The site on the EthD domain-containing protein poses a problem of mixed chemistry. Aromatic and methionine side chains from its helices and strands lie among charged residues and flexible-looking loops, so a binder must cover nonpolar surface while accommodating the polar groups around it.

The target sequence is: MLIVREVFTAKPGQASKLAKLYKKAFASDPNSRVMTDMIGAYNTVVVEVETMNLAEFEKQMEEHKSGTPDPQMDPKLAEEMSKYTEMYISGRREIFQIVE

The starting design, a helical minibinder of 84 residues, is: SKKKEILSKMSNGEIASLARFAAKQGDVELLNFVFSFLVKKIARQGAAAGSSGSVSRALRTLILFLFGLNFEAEEIAKEQKRRQ

Predicted complex (target, then binder):
């Protein structure tokens, strides 16, 4: 079991808005969570997602010639997500193996 | 613009491939433009199917894919600057 952690440094004043956007975007995934700093670096937004293993994660990231799976998205959410890069300064991905 | 005209003629898979290409070039602006277009296109396809649903697992996967491409593009752009 892996944890994929996406760590964002939000622009000043954007952390709450960015966190709420990610919470809406991942609302249907019970294996996800969105967090902000309580103690630590200011303006930090974290998204964590659980996945089985690296092969499953890569399969989920797989690009298909016929396009992606046919997802449905609220047009308002899609418009908001199209602008997410305007709300953060930098980010990184960290992947952890859960010790069983 | 010319970019929107080109993208409107491409499949979702072709657009995703262009996003990967932009990321490998460190072209953050092109990547963000392509990402914005793809997300809006998928939303319109869902609306055309007669429903507006919550984010699905497939859309979650697409979003995570694009997060990774943006992080990659940013690192490549930084490296290109350092070599100048």
């Amino acid at each position: 079991m892996l944890i994929v952690r996406e760590v964002f440094t939000a622009k000043p004043g954007q952390a709450s808005k960015l966190a709420k956007l990610y919470k809406k975007a991942f609302a249907s995934d019970p294996n996800s969570r969105v967090m902000t700093d309580m103690i630590g670096a200011y303006n930090t937004v974290v998204v964590e997602v659980e996945t089985m293993n690296l092969a499953e994660f890569e399969k989920q990231m797989e690009e298909h010639k016929s396009g992606t799976p046919d997802p449905q998205m609220d047009p308002k959410l899609a418009e908001e997500m199209s602008k997410y890069t305007e709300m953060y300064i930098s980010g990184r991905r960290e992947i952890f193996q859960i010790v069983e | 613009s010319k970019k929107k005209e080109i993208l409107s003629k491409m499949s979702n898979g072709e657009i995703a491939s262009l996003a990967r290409f932009a990321a490998k070039q460190g072209d953050v602006e092109l990547l963000n433009f392509v990402f914005s277009f793809l997300v809006k296109k998928i939303a319109r396809q869902g609306a055309a199917a007669g429903s507006s649903g919550s984010v699905s697992r497939a859309l979650r996967t697409l979003i995570l894919f694009l997060f990774g491409l943006n992080f990659e593009a940013e690192e490549i752009a930084k490296e290109q600057k350092r070599r100048q």

All structures and changes in binding described here are computed predictions, not laboratory measurements. Each mutant is compared with the parent, meaning the best design up to that point, and every swap is made in the binder.

If G13I goes ahead in helix 2, the parent is predicted to remain by far the better binder. Binder G13 only grazes target H64, K65 and G67, and the mutant cannot be placed on the target with confidence. A branched side chain may not fit where glycine sits, although there are no reliable new contacts to confirm this.

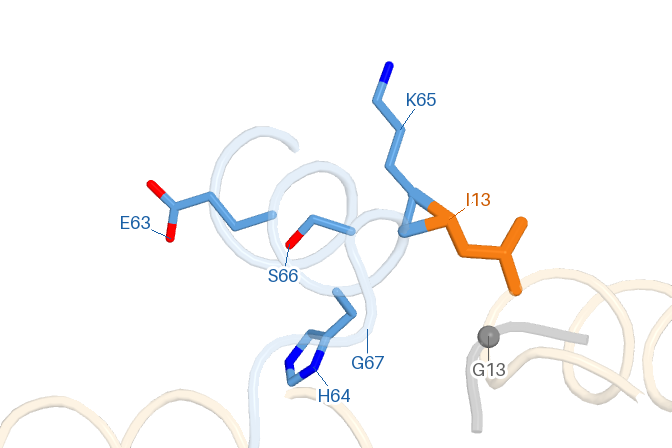
G13I is shown near target H64, K65 and G67, with the old side chain in gray, the new one in orange and target residues in blue. Here and below, any dashes link polar atoms that lie close in one sampled model; a bond that most other predictions lack is treated as absent in the text.

The mutant carrying S17K and V39F is predicted to bind much better, and it becomes the parent. Binder position 17, in helix 2, makes no consistent contact as either residue. In helix 3, V39 rests against target A78, whereas F39 reaches target M73, M81, S82 and Y84. A phenyl ring suits these methionine and aromatic neighbors and is the likelier source of the gain, though the swaps are not tested separately.

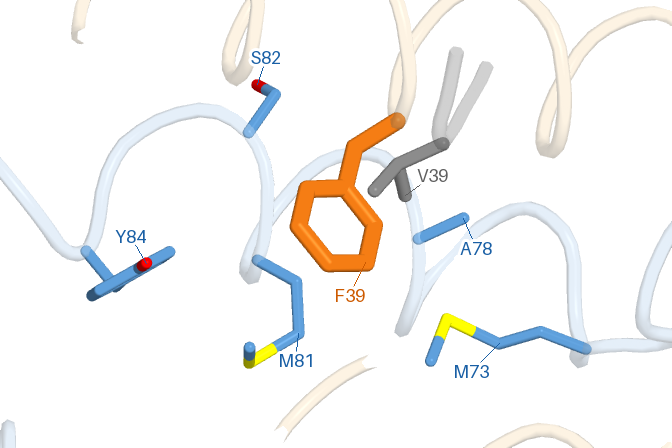
V39F is shown with target M73, A78, M81, S82 and Y84.

Introduced into this parent, R20D is a predicted improvement and is carried forward. Binder R20, in helix 2, lies against target K65 and hydrogen-bonds to its backbone, while D20 makes only slight contact with it. Replacing a positive charge with a negative one beside a lysine plausibly outweighs the lost contact.

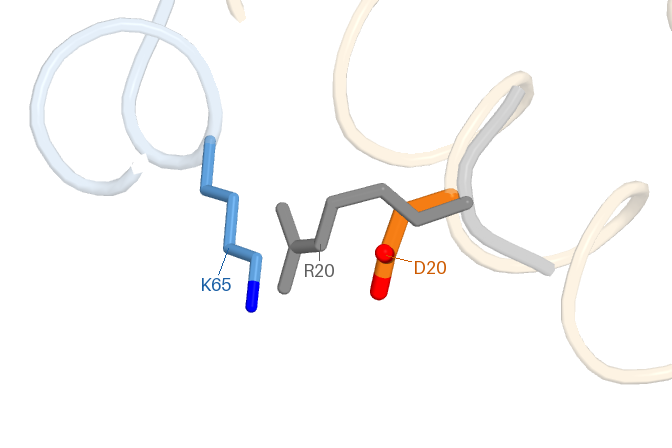
R20D is shown beside target K65.

F65N and G68Y, when placed together in helix 4, shift modelled binding sharply for the worse and are dropped. Binder F65 covers target M61, H64 and K65, and the smaller, polar N65 loses K65. Binder Y68 presses on target R93, which glycine scarcely reaches. Lost nonpolar coverage, crowding by the tyrosine or both could be responsible.

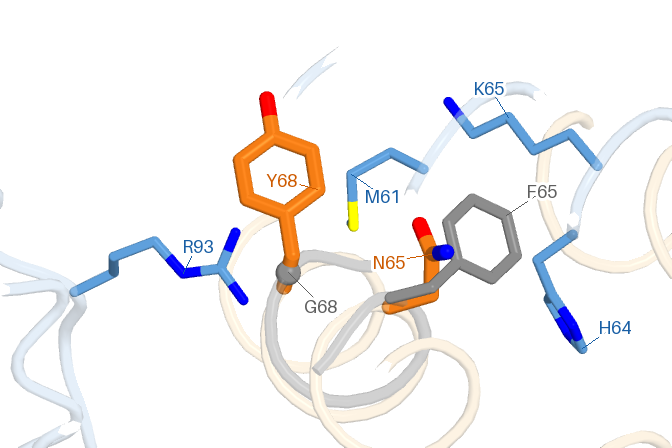
F65N and G68Y are shown with target M61, H64, K65 and R93.

If T61N and F71Q are made in helix 4, the parent is expected to stay the better binder. Binder T61 hydrogen-bonds to target H64, whereas N61 bonds to target E63 and touches Q60. Binder F71 lies across target E6, F8 and G91 through R93. Its replacement loses F8 but hydrogen-bonds to E6 and the R93 backbone. The new polar contacts apparently do not repay what is lost, and the cost cannot be assigned to either swap alone.

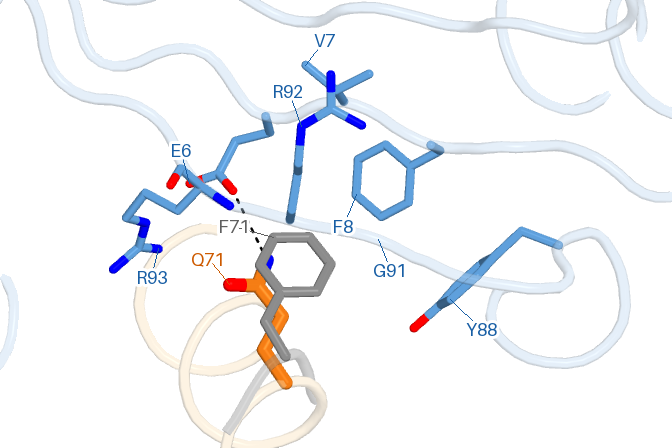
F71Q is shown with target E6, F8, G91, R92 and R93.

The N70Q mutant is predicted to bind worse and is set aside. Binder N70, in helix 4, hydrogen-bonds to target Y84 and Y88 and lies against both, while Q70 keeps only packing with Y88. Glutamine carries the same amide one methylene farther out, which suggests that these bonds depend on the reach of the side chain.

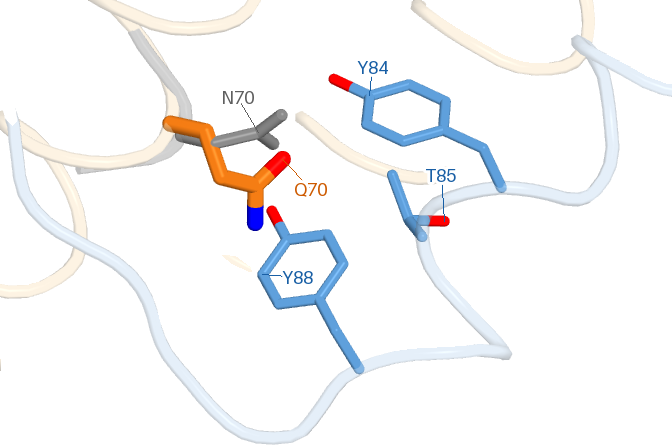
N70Q is shown with target Y84, T85 and Y88.

Introduced together, Q45F and L62M are a large setback for computed binding, and neither is kept. In helix 3, binder Q45 brushes target D70 and P71, whereas F45 settles on target P75. In helix 4, M62 stays against target H64 but loses the backbone hydrogen bond that L62 makes to it, and trades target T68 for P71. Neighboring contacts also change, so the pair may disturb how this target loop sits against the binder.

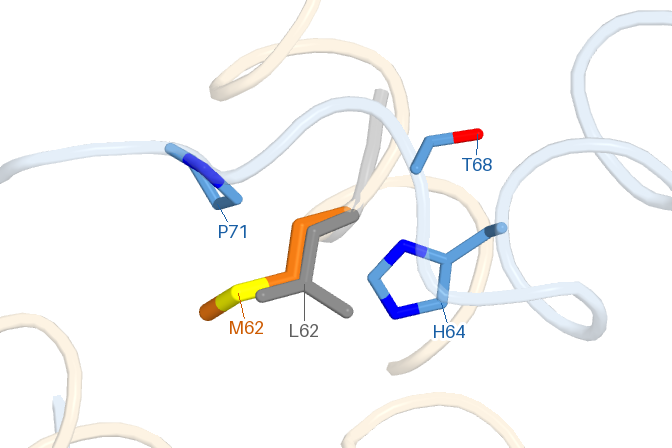
L62M is shown with target H64, T68 and P71.

N32D and S36K, when placed in helix 3 of the parent, shift predicted binding unfavorably and are not retained. Binder D32 hydrogen-bonds to target T85, which N32 simply touches. Binder K36 gains a salt bridge with target E86 but gives up the hydrogen bond from S36 to the target S82 backbone, and binder F39 loses contact with target Y84. The added charges may be worth less than the close fit they displace.

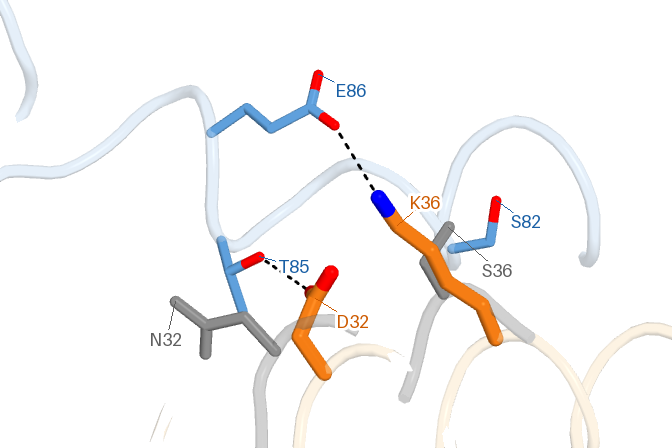
S36K and N32D are shown with target S82, T85 and E86.

If F35I and L59A go ahead, the parent is predicted to be outperformed, so this mutant takes its place. In helix 3, binder I35 keeps the contact that F35 has with target Y84 and adds T85. In helix 4, A59 retains target P71 but releases M73, which binder F39 now contacts. Binder A16 also comes against target H64 and K65. Smaller nonpolar side chains may let the helices seat more closely, although the share due to each swap is unknown.

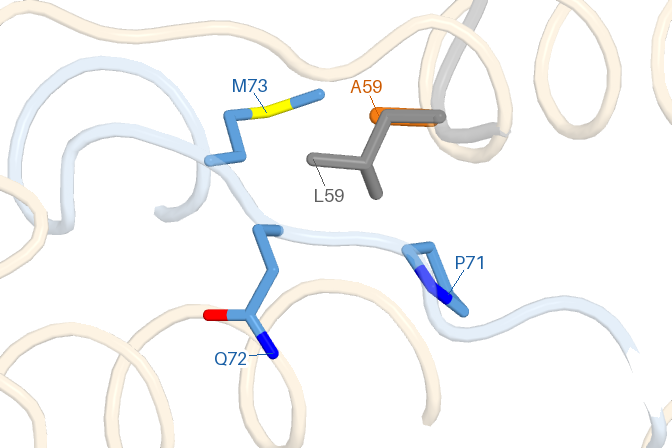
L59A is shown with target P71, Q72 and M73.

The R60I mutant is modelled to bind about as well as the new parent, which stays in place. Binder R60, in helix 4, lies against target F26 and D29 and hydrogen-bonds to S28. Isoleucine touches all three without the hydrogen bond, suggesting that a hydrocarbon surface serves here about as well as the charged side chain.

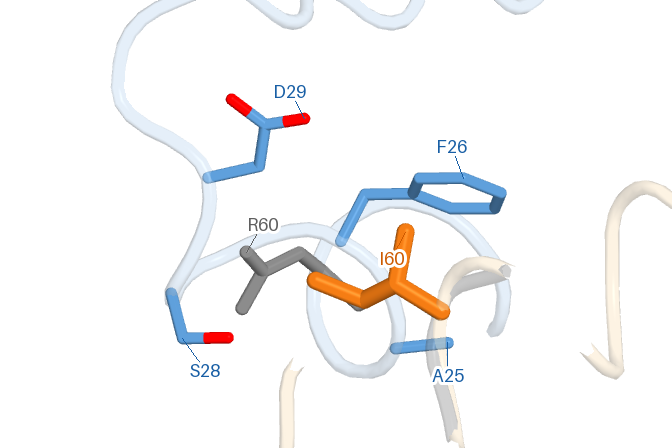
R60I is shown with target A25, F26, S28 and D29.

Introduced into helix 4, R60M and F67I are a neutral change for predicted binding and are not carried forward. Binder M60 preserves the packing with target F26 and D29 while losing the bond to S28. Binder I67 meets target E6, F8, Y22 and Y84, just as F67 does. This largely aromatic pocket therefore appears to accept an aliphatic occupant.

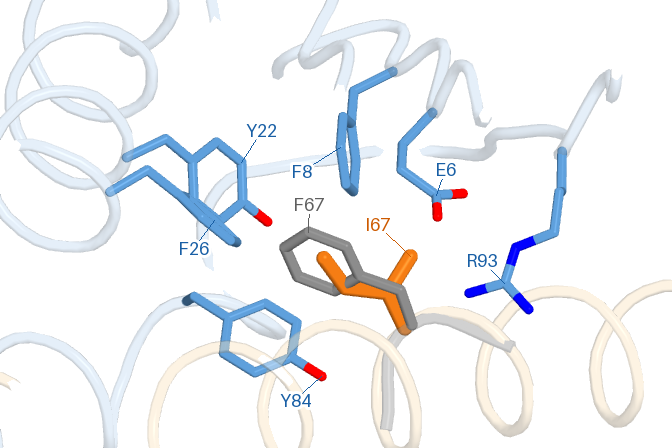
F67I is shown with target E6, F8, Y22, F26 and Y84.

D20E and F71S, when placed in the parent, leave computed binding about where it was, and the parent is retained. Binder E20 keeps the salt bridge that D20 now forms with target K65, though it also approaches the like charge of target E62. Binder S71 loses target E6 and F8 and only skims G91 through R93. The contacts do not explain why so much packing can go at no evident cost.

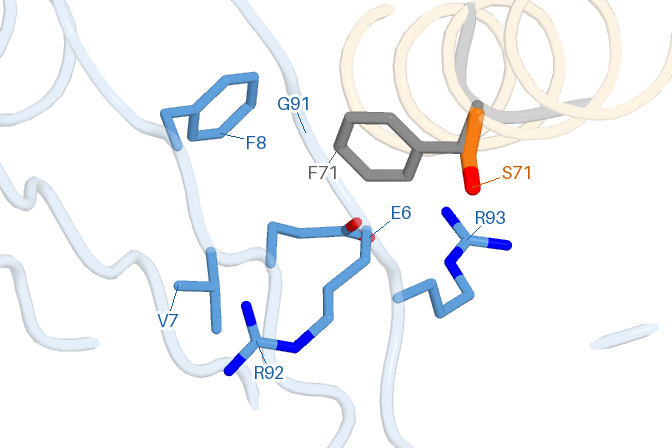
F71S is shown with target E6, F8, G91, R92 and R93.

If S36Y and R57H are made, the parent is expected to remain much the better binder. Binder Y36 leans on target S82 without the hydrogen bond that serine makes to its backbone. Position 57, in helix 4, hardly meets target Q60 as either residue. Farther away, binder A16 loses target H64 and K65. A bulky residue at 36 may displace the binder, but an effect of R57H cannot be excluded.

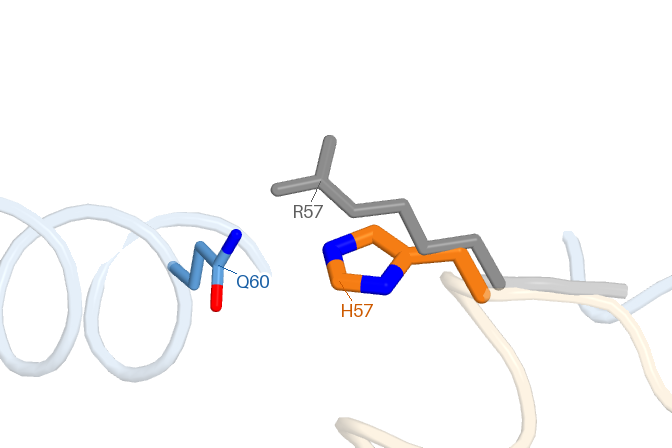
R57H is shown near target Q60.

The F67M mutant is predicted to bind about the same as the parent and is not adopted. Binder M67 keeps the contacts of F67 with target E6, F8 and Y22 but loses Y84. As with isoleucine, a sizeable nonpolar side chain seems sufficient for this pocket.

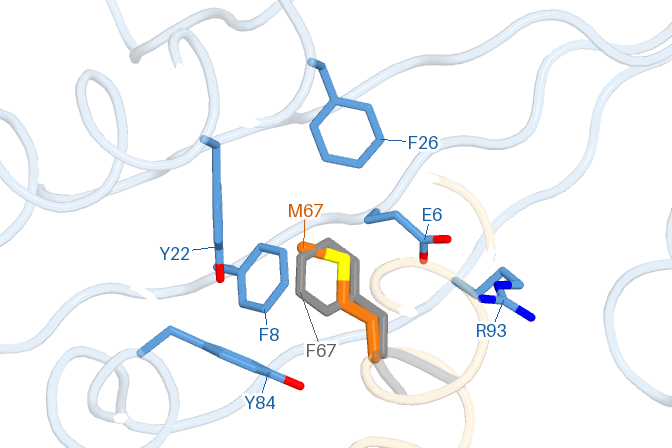
F67M is shown with target E6, F8, Y22, F26 and Y84.

Introduced alone, S36N is neutral for modelled binding, so the parent keeps its serine. Both residues hydrogen-bond to the backbone of target S82. This is consistent with a preference for a compact polar side chain, since lysine and tyrosine each lose that bond in mutants that fare worse.

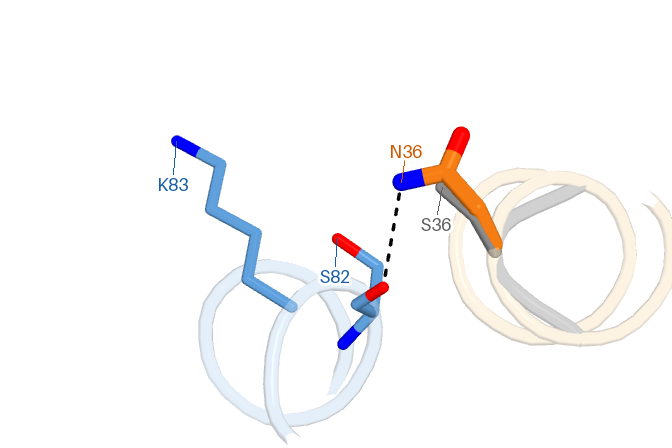
S36N is shown with target S82 and K83.

K17L and K40Q, when placed in the parent, leave predicted binding essentially unchanged and are not kept. Binder K17 lies against target K65 in this parent, and L17 does likewise. In helix 3, K40 contacts target E79 and S82, whereas Q40 only grazes S82. Neither positive charge appears essential, at least when both are removed together.

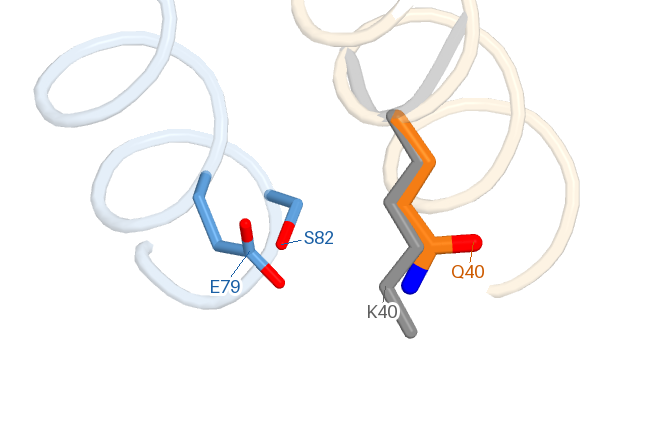
K40Q is shown with target E79 and S82.

The best design overall carries S17K, R20D, F35I, V39F and L59A. It is predicted to bind far better than the starting design, and its interface is modelled with confidence.

Its sequence is: SKKKEILSKMSNGEIAKLADFAAKQGDVELLNFVISFLFKKIARQGAAAGSSGSVSRAARTLILFLFGLNFEAEEIAKEQKRRQ

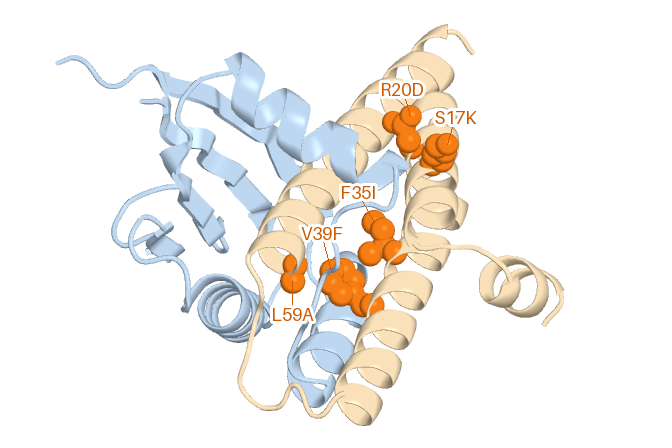
The whole final complex is shown with the target in pale blue, the binder in pale orange and the side chains that differ from the start as orange spheres.

For this target, the predictions favor a nonpolar face built from binder helices 3 and 4. It includes an aromatic residue at 39 against target M73, M81 and Y84, the smaller pairing of I35 and A59, and a sizeable hydrophobic residue at 67, which need not be aromatic, against target F8 and Y22. Binder F65 and L62 lie against target H64 and are best retained, although each is changed only alongside another swap. Binder I63 and L64 cover target F26 but are untested.

Around that face, the predictions favor short polar side chains that reach their partners: asparagine at binder position 70 for target Y84 and Y88, and serine or asparagine at 36 for the target S82 backbone. An acidic residue is preferred to arginine at 20, beside target K65. Binder position 60 accepts nonpolar replacements, and 17, 40 and 71 each tolerate change in one paired mutant. The clearest swaps to avoid are isoleucine in place of G13 and glutamine in place of N70. The paired mutants also caution against added bulk at 36, 45 and 68 and against asparagine at 61 or 65, and they show that a new hydrogen bond or salt bridge does not by itself mean better predicted binding.